Q: What is the starting design, and how does it sit?

A: It is an antibody Fv against an Lrp/AsnC family transcriptional regulator from Candidatus Coatesbacteria. All structures and binding outcomes here are modelled predictions, not measurements.

Q: These are the sequences, numbered sequentially along each chain.

Target: MRAYVLIEVESGKVEGVFQSLKNIKEVERVDALLGPFDLIVFLEAEPYNIGSIVLNNIQSIDGVKKTTTCNVIKIRE

Starting design: VH: QVQLQQPGSELVRPGASVKLSCKASGYSSTLLNFHWVKQRPGQGLEWIGNIDEEDDETNYNEKFKRKATLTVDTSSNTAYMELSSLTSEDSAVYFCTVDNYTYWGQGTSVTVSS VL: DVVMTQTPLSLPVSLGDQASISCRSSQSLDPDGYPLYAHWYLQKPGQSPKLLIYKNSNRESGVPDRFSGSGSGTDFTLKISRVEAEDLGVYFCSQRLGTRPTFGGGTKLEIK

Predicted structure:
Amino acid sequence: MRAYVLIEVESGKVEGVFQSLKNIKEVERVDALLGPFDLIVFLEAEPYNIGSIVLNNIQSIDGVKKTTTCNVIKIRE
Amino acid sequence: QVQLQQPGSELVRPGASVKLSCKASGYSSTLLNFHWVKQRPGQGLEWIGNIDEEDDETNYNEKFKRKATLTVDTSSNTAYMELSSLTSEDSAVYFCTVDNYTYWGQGTSVTVSS
Amino acid sequence: DVVMTQTPLSLPVSLGDQASISCRSSQSLDPDGYPLYAHWYLQKPGQSPKLLIYKNSNRESGVPDRFSGSGSGTDFTLKISRVEAEDLGVYFCSQRLGTRPTFGGGTKLEIK
Repeated sequence: MRAYVLIEVESGKVEGVFQSLKNIKEVERVDALLGPFDLIVFLEAEPYNIGSIVLNNIQSIDGVKKTTTCNVIKIRE
Repeated sequence: QVQLQQPGSELVRPGASVKLSCKASGYSSTLLNFHWVKQRPGQGLEWIGNIDEEDDETNYNEKFKRKATLTVDTSSNTAYMELSSLTSEDSAVYFCTVDNYTYWGQGTSVTVSS
Repeated sequence: DVVMTQTPLSLPVSLGDQASISCRSSQSLDPDGYPLYAHWYLQKPGQSPKLLIYKNSNRESGVPDRFSGSGSGTDFTLKISRVEAEDLGVYFCSQRLGTRPTFGGGTKLEIK
């Protein structure tokens, strides 16, 4: 299962949250953004783990204000 | 925690085919991405390919694209790998693994013997 | 494919010794410019590989703290601070380009 997680971060904490996200086993990529979200994470994990990763491993990082999880879907043709 | 069950061994003749199974258990129902890995005696680990139970999408190592066929039965959470046209070079232990190579089956030892 | 080169191939130790195993990758980045990470496995005789360290330095749950990983770029190291009998076996490093892995040739940790 692939998912993107859009993350809003407390002012001044983006670098710390970025480094913490890189250490999560299921996180394939992390990018910092200009826009309404500060970071985007690409997850590769089994479907049953996505909620736990977001709740226990991402939202728990000091400085994370809000996460929005977007599961990847396939579009026919 | 996932448990992966594989048969212990298979003895097959050159030129035949064999279908190896990998049954997942230990979760409430979910869809897995099964990877297959070859290990010949005294040698390293080679990735064969994967099959995603969600959509049956497969990816193959080019080396194995004409050797291995991956399928899955979602109703039983069982992945299969069929190896065709067996030769002595196919004698190896074949592992299945899930969750980004975190959980591994015990492997099936395939012996190709004339 | 990314080539993972392990040294040494065989590492004889006495129980209680420190052990150090090196792994070098043929490249430091994937095609999109993201870092390639090393992951470490132990395969005990007759068993499947077992994940020890993921993403260079993170211990998998249940792995004793005598195991530590370090490194970045193309050079990675696994250290065992005090070797115990249950640590014997073959150690593999790997990388996962996307979800496609390549593995080092292995390092046999053995008594002597």

Which parts meet?

A: Heavy-chain loops cover target Glu44, Glu46 and Tyr48 and form salt bridges with Lys74. The light chain lies along target Lys22 to Asp31.

Q: How would you categorise the first step, heavy-chain L32F and N100H?

A: Affinity-enhancing, by prediction, so it becomes the running best. In CDR-H1, Phe32 rests against target Glu46 as leucine did. In CDR-H3, His100 trades asparagine's hydrogen bond to the target Glu44 backbone for packing against Glu26 and Glu44. Broader rings may fit better, though neither substitution is tested alone.

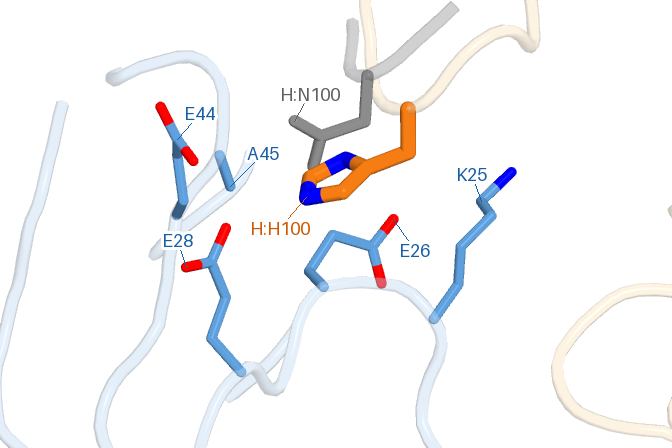
Heavy-chain N100H near target Glu26 and Glu44, with the old side chain gray, the new orange and target residues blue. Only one of the repeated predictions is pictured each time, with dashes for its possible hydrogen bonds; the text follows the consensus of the predictions, so the two can differ.

Q: Do heavy-chain T30D and light-chain Y34N and N58Q reduce binding?

A: Yes, predicted binding falls. Asp30 keeps threonine's contact with target Tyr48, and Gln58 stays on Asn23. In CDR-L1, Tyr34 has no stable contact in the running best, whereas Asn34 reaches target Arg29 and the Val30 backbone. These contacts don't explain the decline.

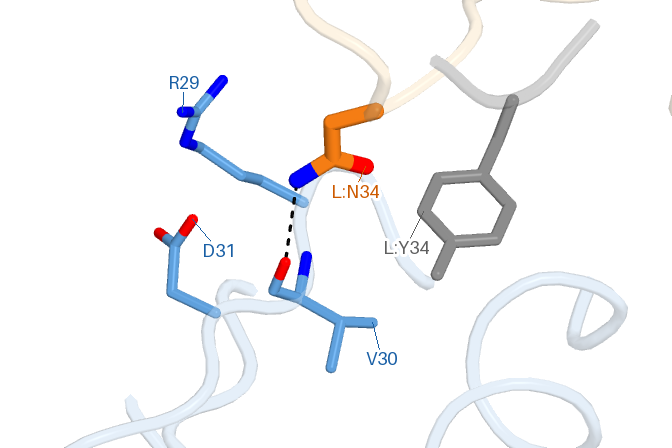
Light-chain Y34N near target Arg29 and Val30, with the old binder overlaid on the new pose.

Q: Would heavy-chain D52E and H100L with light-chain L36Y strengthen the grip?

A: No, modelled binding stays roughly level, and the running best stands. Leu100 lies against target Lys25 and Glu26 instead of Glu26 and Glu44, suggesting that uncharged bulk can serve here. Glu52 remains out of contact, and Tyr36 only grazes target Glu28 and Arg29.

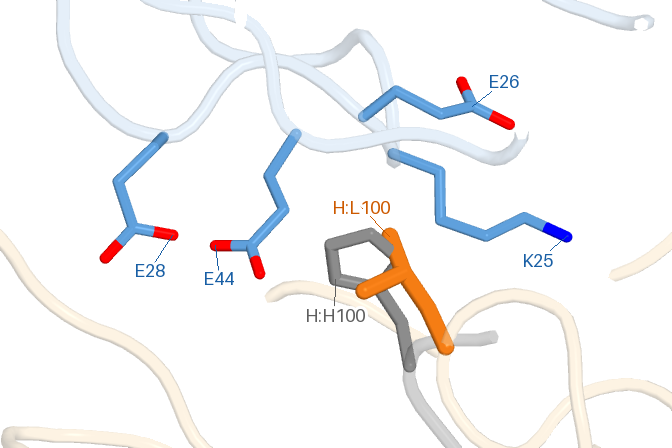
Heavy-chain H100L among target Lys25, Glu26 and Glu44.

Q: Are heavy-chain T30A and light-chain L36D bad news for binding?

A: Yes, the prediction worsens. In CDR-H1, Ala30 loses threonine's contact with target Tyr48, probably being too short, and merely brushes Glu46. Light-chain position 36 has no lasting contact either way.

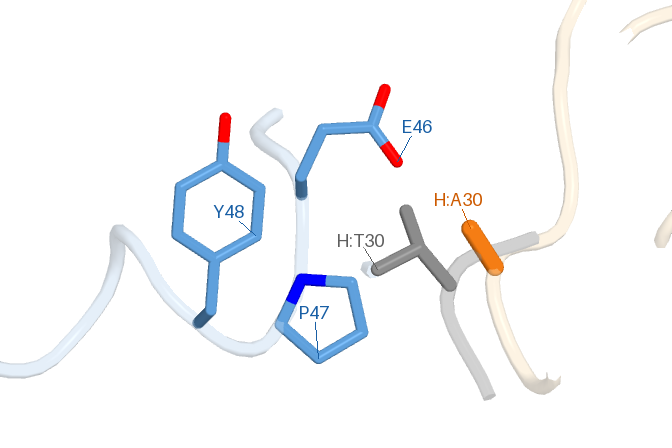
Heavy-chain T30A near target Glu46 and Tyr48.

Q: How do heavy-chain F32H and light-chain Y54E look for binding?

A: Very poor; predicted binding deteriorates sharply. Phe32 packs against target Glu46 in the running best, and framework Tyr54 against Lys25. The variant cannot be placed reliably, so its contacts are unknown. Losing aromatic cover over those side chains may be responsible.

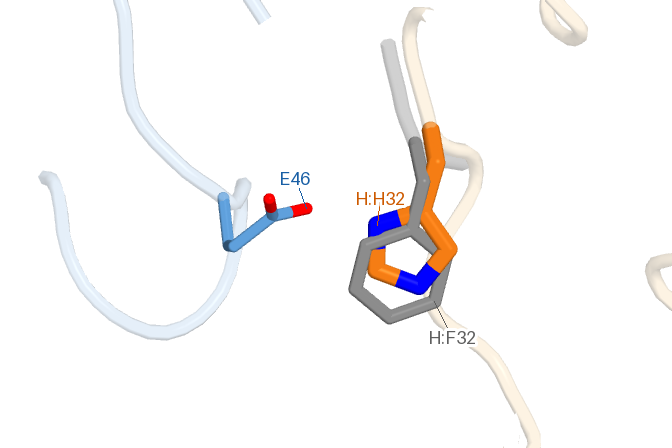
Heavy-chain F32H beside target Glu46.

Q: How would you categorise heavy-chain Y27P and T30S with light-chain N58I?

A: Affinity-reducing in the model. Pro27 gives up tyrosine's contact with target Tyr48, while Ser30 stays on Tyr48 and Ile58 on Asn23. New heavy-chain contacts with target Pro47 and Met1 apparently cannot compensate for the lost ring or the stiffer CDR-H1.

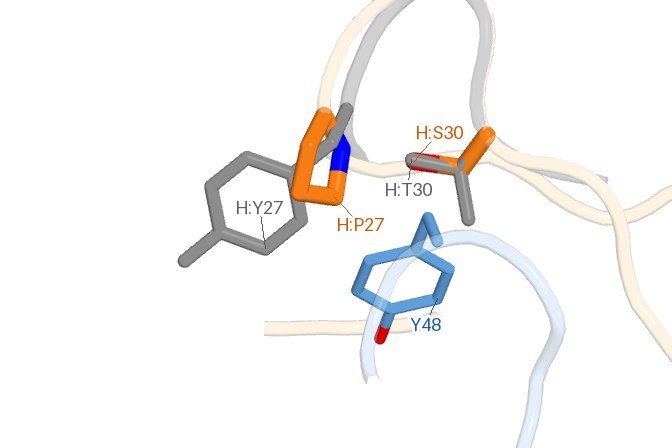
Heavy-chain T30S and Y27P near target Tyr48, with the old binder overlaid on the new pose.

Q: Do light-chain Y37P and Y54R reduce binding?

A: Yes, they are predicted to. Pro37 loses a faint CDR-L1 contact with target Lys22. Arg54 still lies against target Lys25, but puts positive charge beside it. That lysine loses its bonds to light-chain Glu60 and heavy-chain Thr102 and pairs with heavy-chain Asp99, perhaps a poorer arrangement.

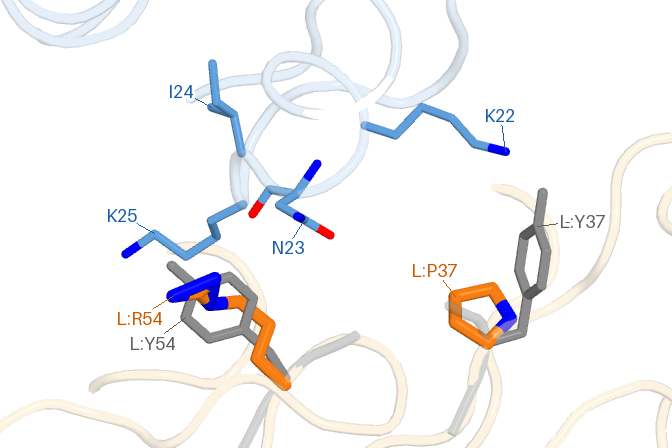
Light-chain Y54R and Y37P near target Lys22 and Lys25.

Q: Would heavy-chain F32K and light-chain K55Y strengthen the grip?

A: No, the computed grip weakens greatly. Lys32 contacts target Glu46 without forming a salt bridge. In CDR-L2, Lys55 hydrogen-bonds to the backbone of target Lys22, Ile24 and Val27; Tyr55 bonds to that of Lys25 and Val27 instead. Lysine's charged tip probably suits the carbonyls at this helix end better. Heavy-chain Tyr27 also leaves target Tyr48.

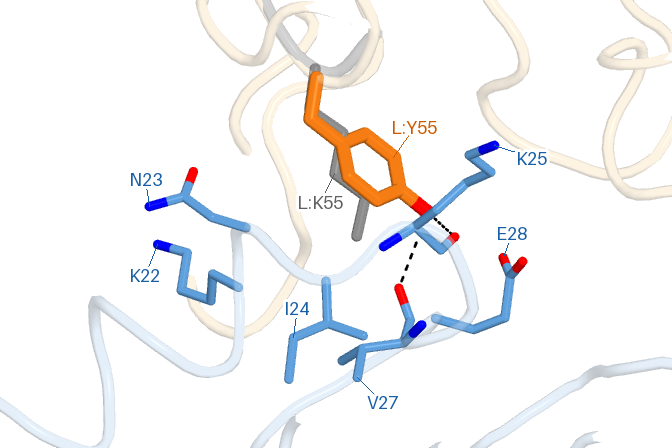
Light-chain K55Y against target Lys22, Ile24, Lys25 and Val27.

Q: Are heavy-chain L31P and light-chain P101I bad news?

A: No, good news for predicted binding, and this becomes the running best. Pro31 settles against target Pro47, a nonpolar contact that Leu31 lacked, and heavy-chain Val2 and Asp99 now pack against Tyr48. Position 101 in CDR-L3 stays out of contact, but could contribute indirectly.

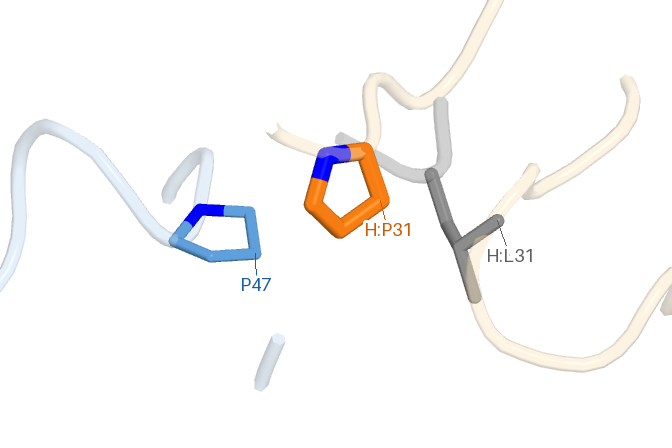
Heavy-chain L31P beside target Pro47.

Q: How do heavy-chain N33K and light-chain D32Y and N58Q look?

A: Poor; modelled binding deteriorates. Lys33 swaps a backbone hydrogen bond with target Glu46 for a salt bridge to Glu44, and Gln58 adds a hydrogen bond to Asn23. However, Tyr32 forfeits aspartate's salt bridge to target Arg29, and heavy-chain Asp99 leaves Tyr48. The losses seem to outweigh the gains.

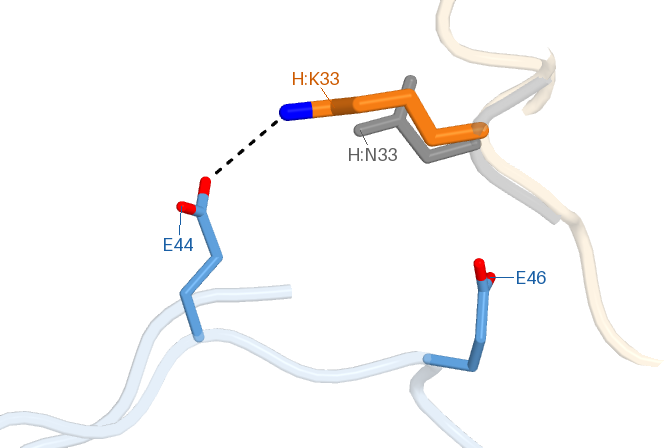
Heavy-chain N33K near target Glu44 and Glu46.

Q: How would you categorise heavy-chain V98I and light-chain Y34I?

A: Affinity-reducing, as computed. Ile98, like valine, hardly reaches target Glu46. Tyr34 by now spans target Arg29 and Asp31 and hydrogen-bonds to the latter. Ile34, shorter and without a hydroxyl, keeps only Arg29, a plausible cause.

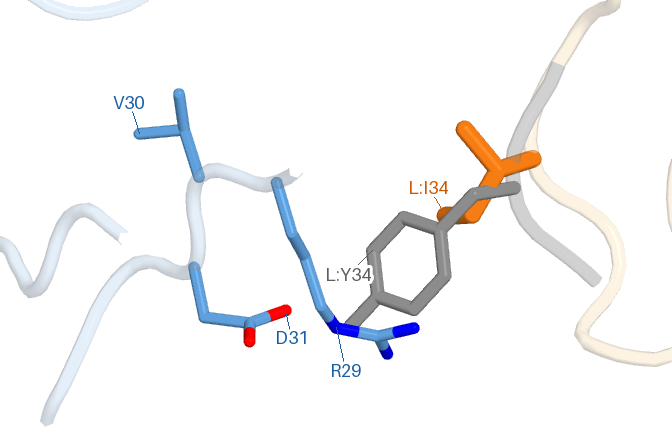
Light-chain Y34I near target Arg29 and Asp31.

Q: Do heavy-chain D55Y and light-chain Y54R and R96G reduce binding?

A: Yes, the predicted drop is large. They remove Asp55's salt bridge from CDR-H2 to target Lys74, Arg96's from CDR-L3 to Glu28, and Tyr54's ring from Lys25. No trustworthy pose emerges, and the blame cannot be divided.

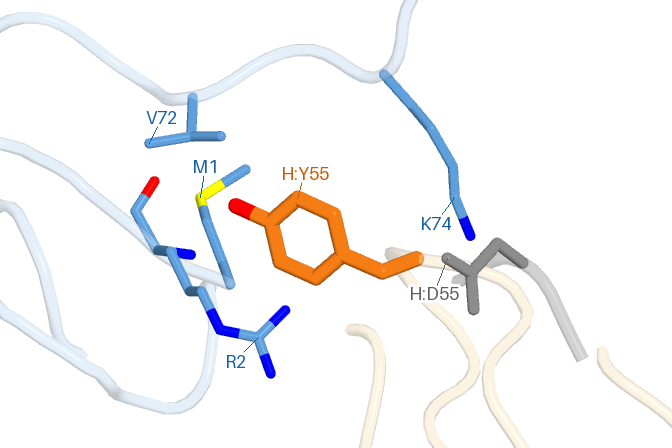
Heavy-chain D55Y near target Lys74, with the variant overlaid on the earlier pose.

Q: Would heavy-chain S28D and D99S with light-chain L97V strengthen the grip?

A: Yes, predicted binding strengthens, making this the running best. In CDR-H3, Asp99 contacts target Glu46 and Tyr48 but sits near the similarly charged Glu26. Ser99 drops that charge and hydrogen-bonds to Glu46. Reduced repulsion may outweigh the lost Tyr48 contacts, though Asp28 and Val97, neither in stable contact, could also matter.

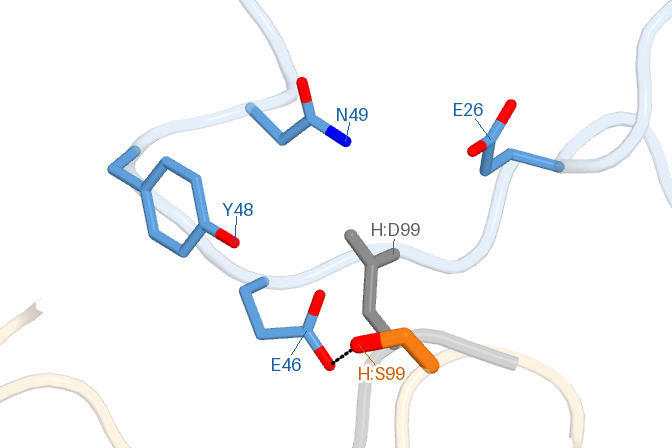
Heavy-chain D99S among target Glu26, Glu46 and Tyr48.

Q: Are heavy-chain Y27I and E54I bad news?

A: Yes, expected binding declines. Ile27 meets target Tyr48 without an aromatic ring, and in CDR-H2, Ile54 replaces glutamate's hydrogen bond to the target Met1 backbone with packing. Either could be costly, despite salt bridges gained with target Arg2 and Glu28.

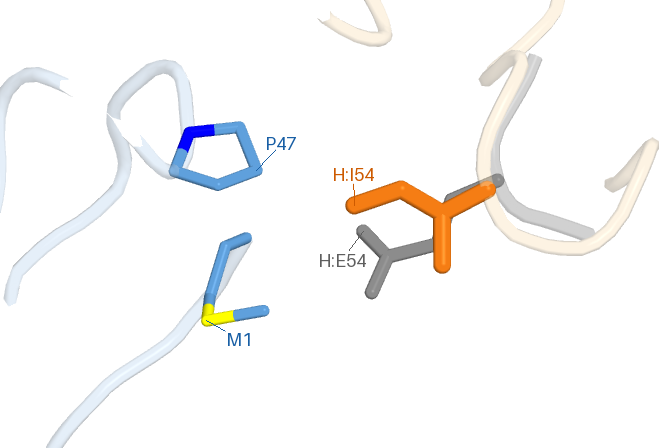
Heavy-chain E54I near target Met1 and Pro47.

Q: How do heavy-chain E54L and H100K look?

A: Very poor; predicted binding falls steeply. Leu54 loses the bond to target Met1. Lys100 abandons target Lys25, Glu26 and Glu44 for the Val27 backbone and a salt bridge with Glu28. The binder shifts, pulling heavy-chain Thr30 and Pro31 off their partners at target Glu46 to Tyr48, which probably costs more than the bridge gains.

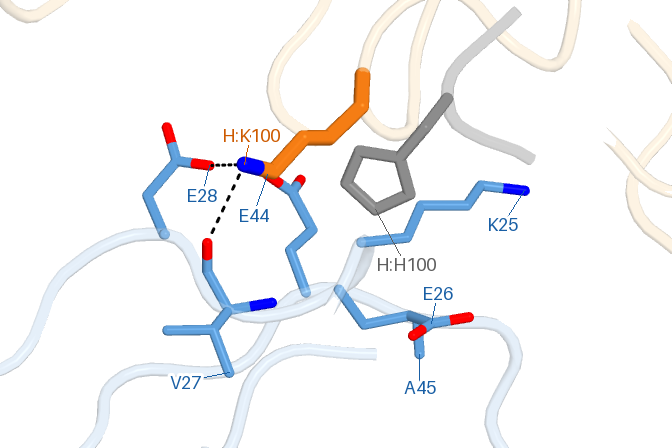
Heavy-chain H100K near target Glu26, Val27, Glu28 and Glu44.

Q: How would you categorise heavy-chain P31L and F32Y?

A: Affinity-neutral, by prediction, so the running best stays. Leu31 keeps the contact with target Pro47, and Tyr32 that with Glu46. Proline therefore seems dispensable in this setting, and the added hydroxyl tolerable.

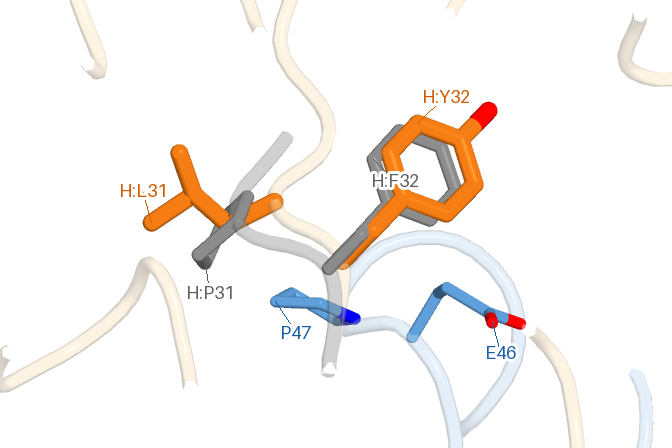
Heavy-chain P31L and F32Y beside target Glu46 and Pro47.

Q: Which design is best overall?

A: The one from step 13, carrying heavy-chain S28D, L31P, L32F, D99S and N100H and light-chain L97V and P101I. Its interface is confidently modelled, and it is predicted to bind far better than the start.

Final design: VH: QVQLQQPGSELVRPGASVKLSCKASGYDSTPFNFHWVKQRPGQGLEWIGNIDEEDDETNYNEKFKRKATLTVDTSSNTAYMELSSLTSEDSAVYFCTVSHYTYWGQGTSVTVSS VL: DVVMTQTPLSLPVSLGDQASISCRSSQSLDPDGYPLYAHWYLQKPGQSPKLLIYKNSNRESGVPDRFSGSGSGTDFTLKISRVEAEDLGVYFCSQRVGTRITFGGGTKLEIK

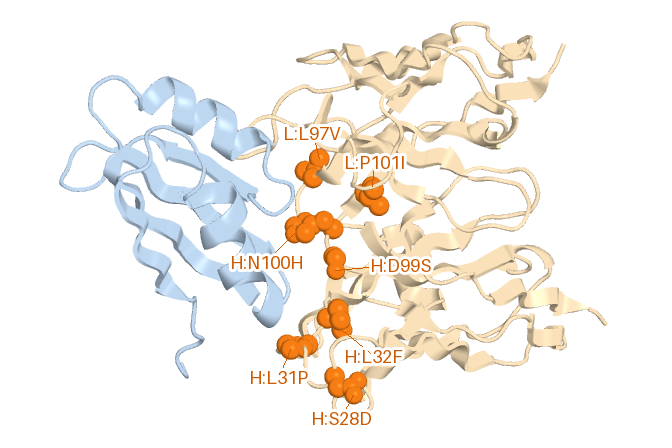
The final complex, with the target pale blue, the binder pale orange and side chains that differ from the start as orange spheres.

Q: What does this target want from a binder?

A: The predictions favor close heavy-chain packing over target Glu46, Pro47 and Tyr48, using Tyr27, Thr30, a nonpolar residue at 31 and phenylalanine or tyrosine at 32. Near target Glu26 and Glu44, they favor a small, uncharged polar residue at heavy-chain 99 and histidine, or perhaps leucine, at 100. Heavy-chain Glu54 and Asp55 serve the target Met1 backbone and Lys74.

On the light chain, they favor Lys55 against the target backbone from Lys22 to Val27, Tyr54 and Glu60 around target Lys25, and Asp32 and Tyr34 facing target Arg29 and Asp31.

They disfavor stripping away these rings and charge pairs, or adding lysine at heavy-chain 32, 33 or 100 simply because the target is acidic there. Since substitutions come in groups, each single-position preference remains an inference.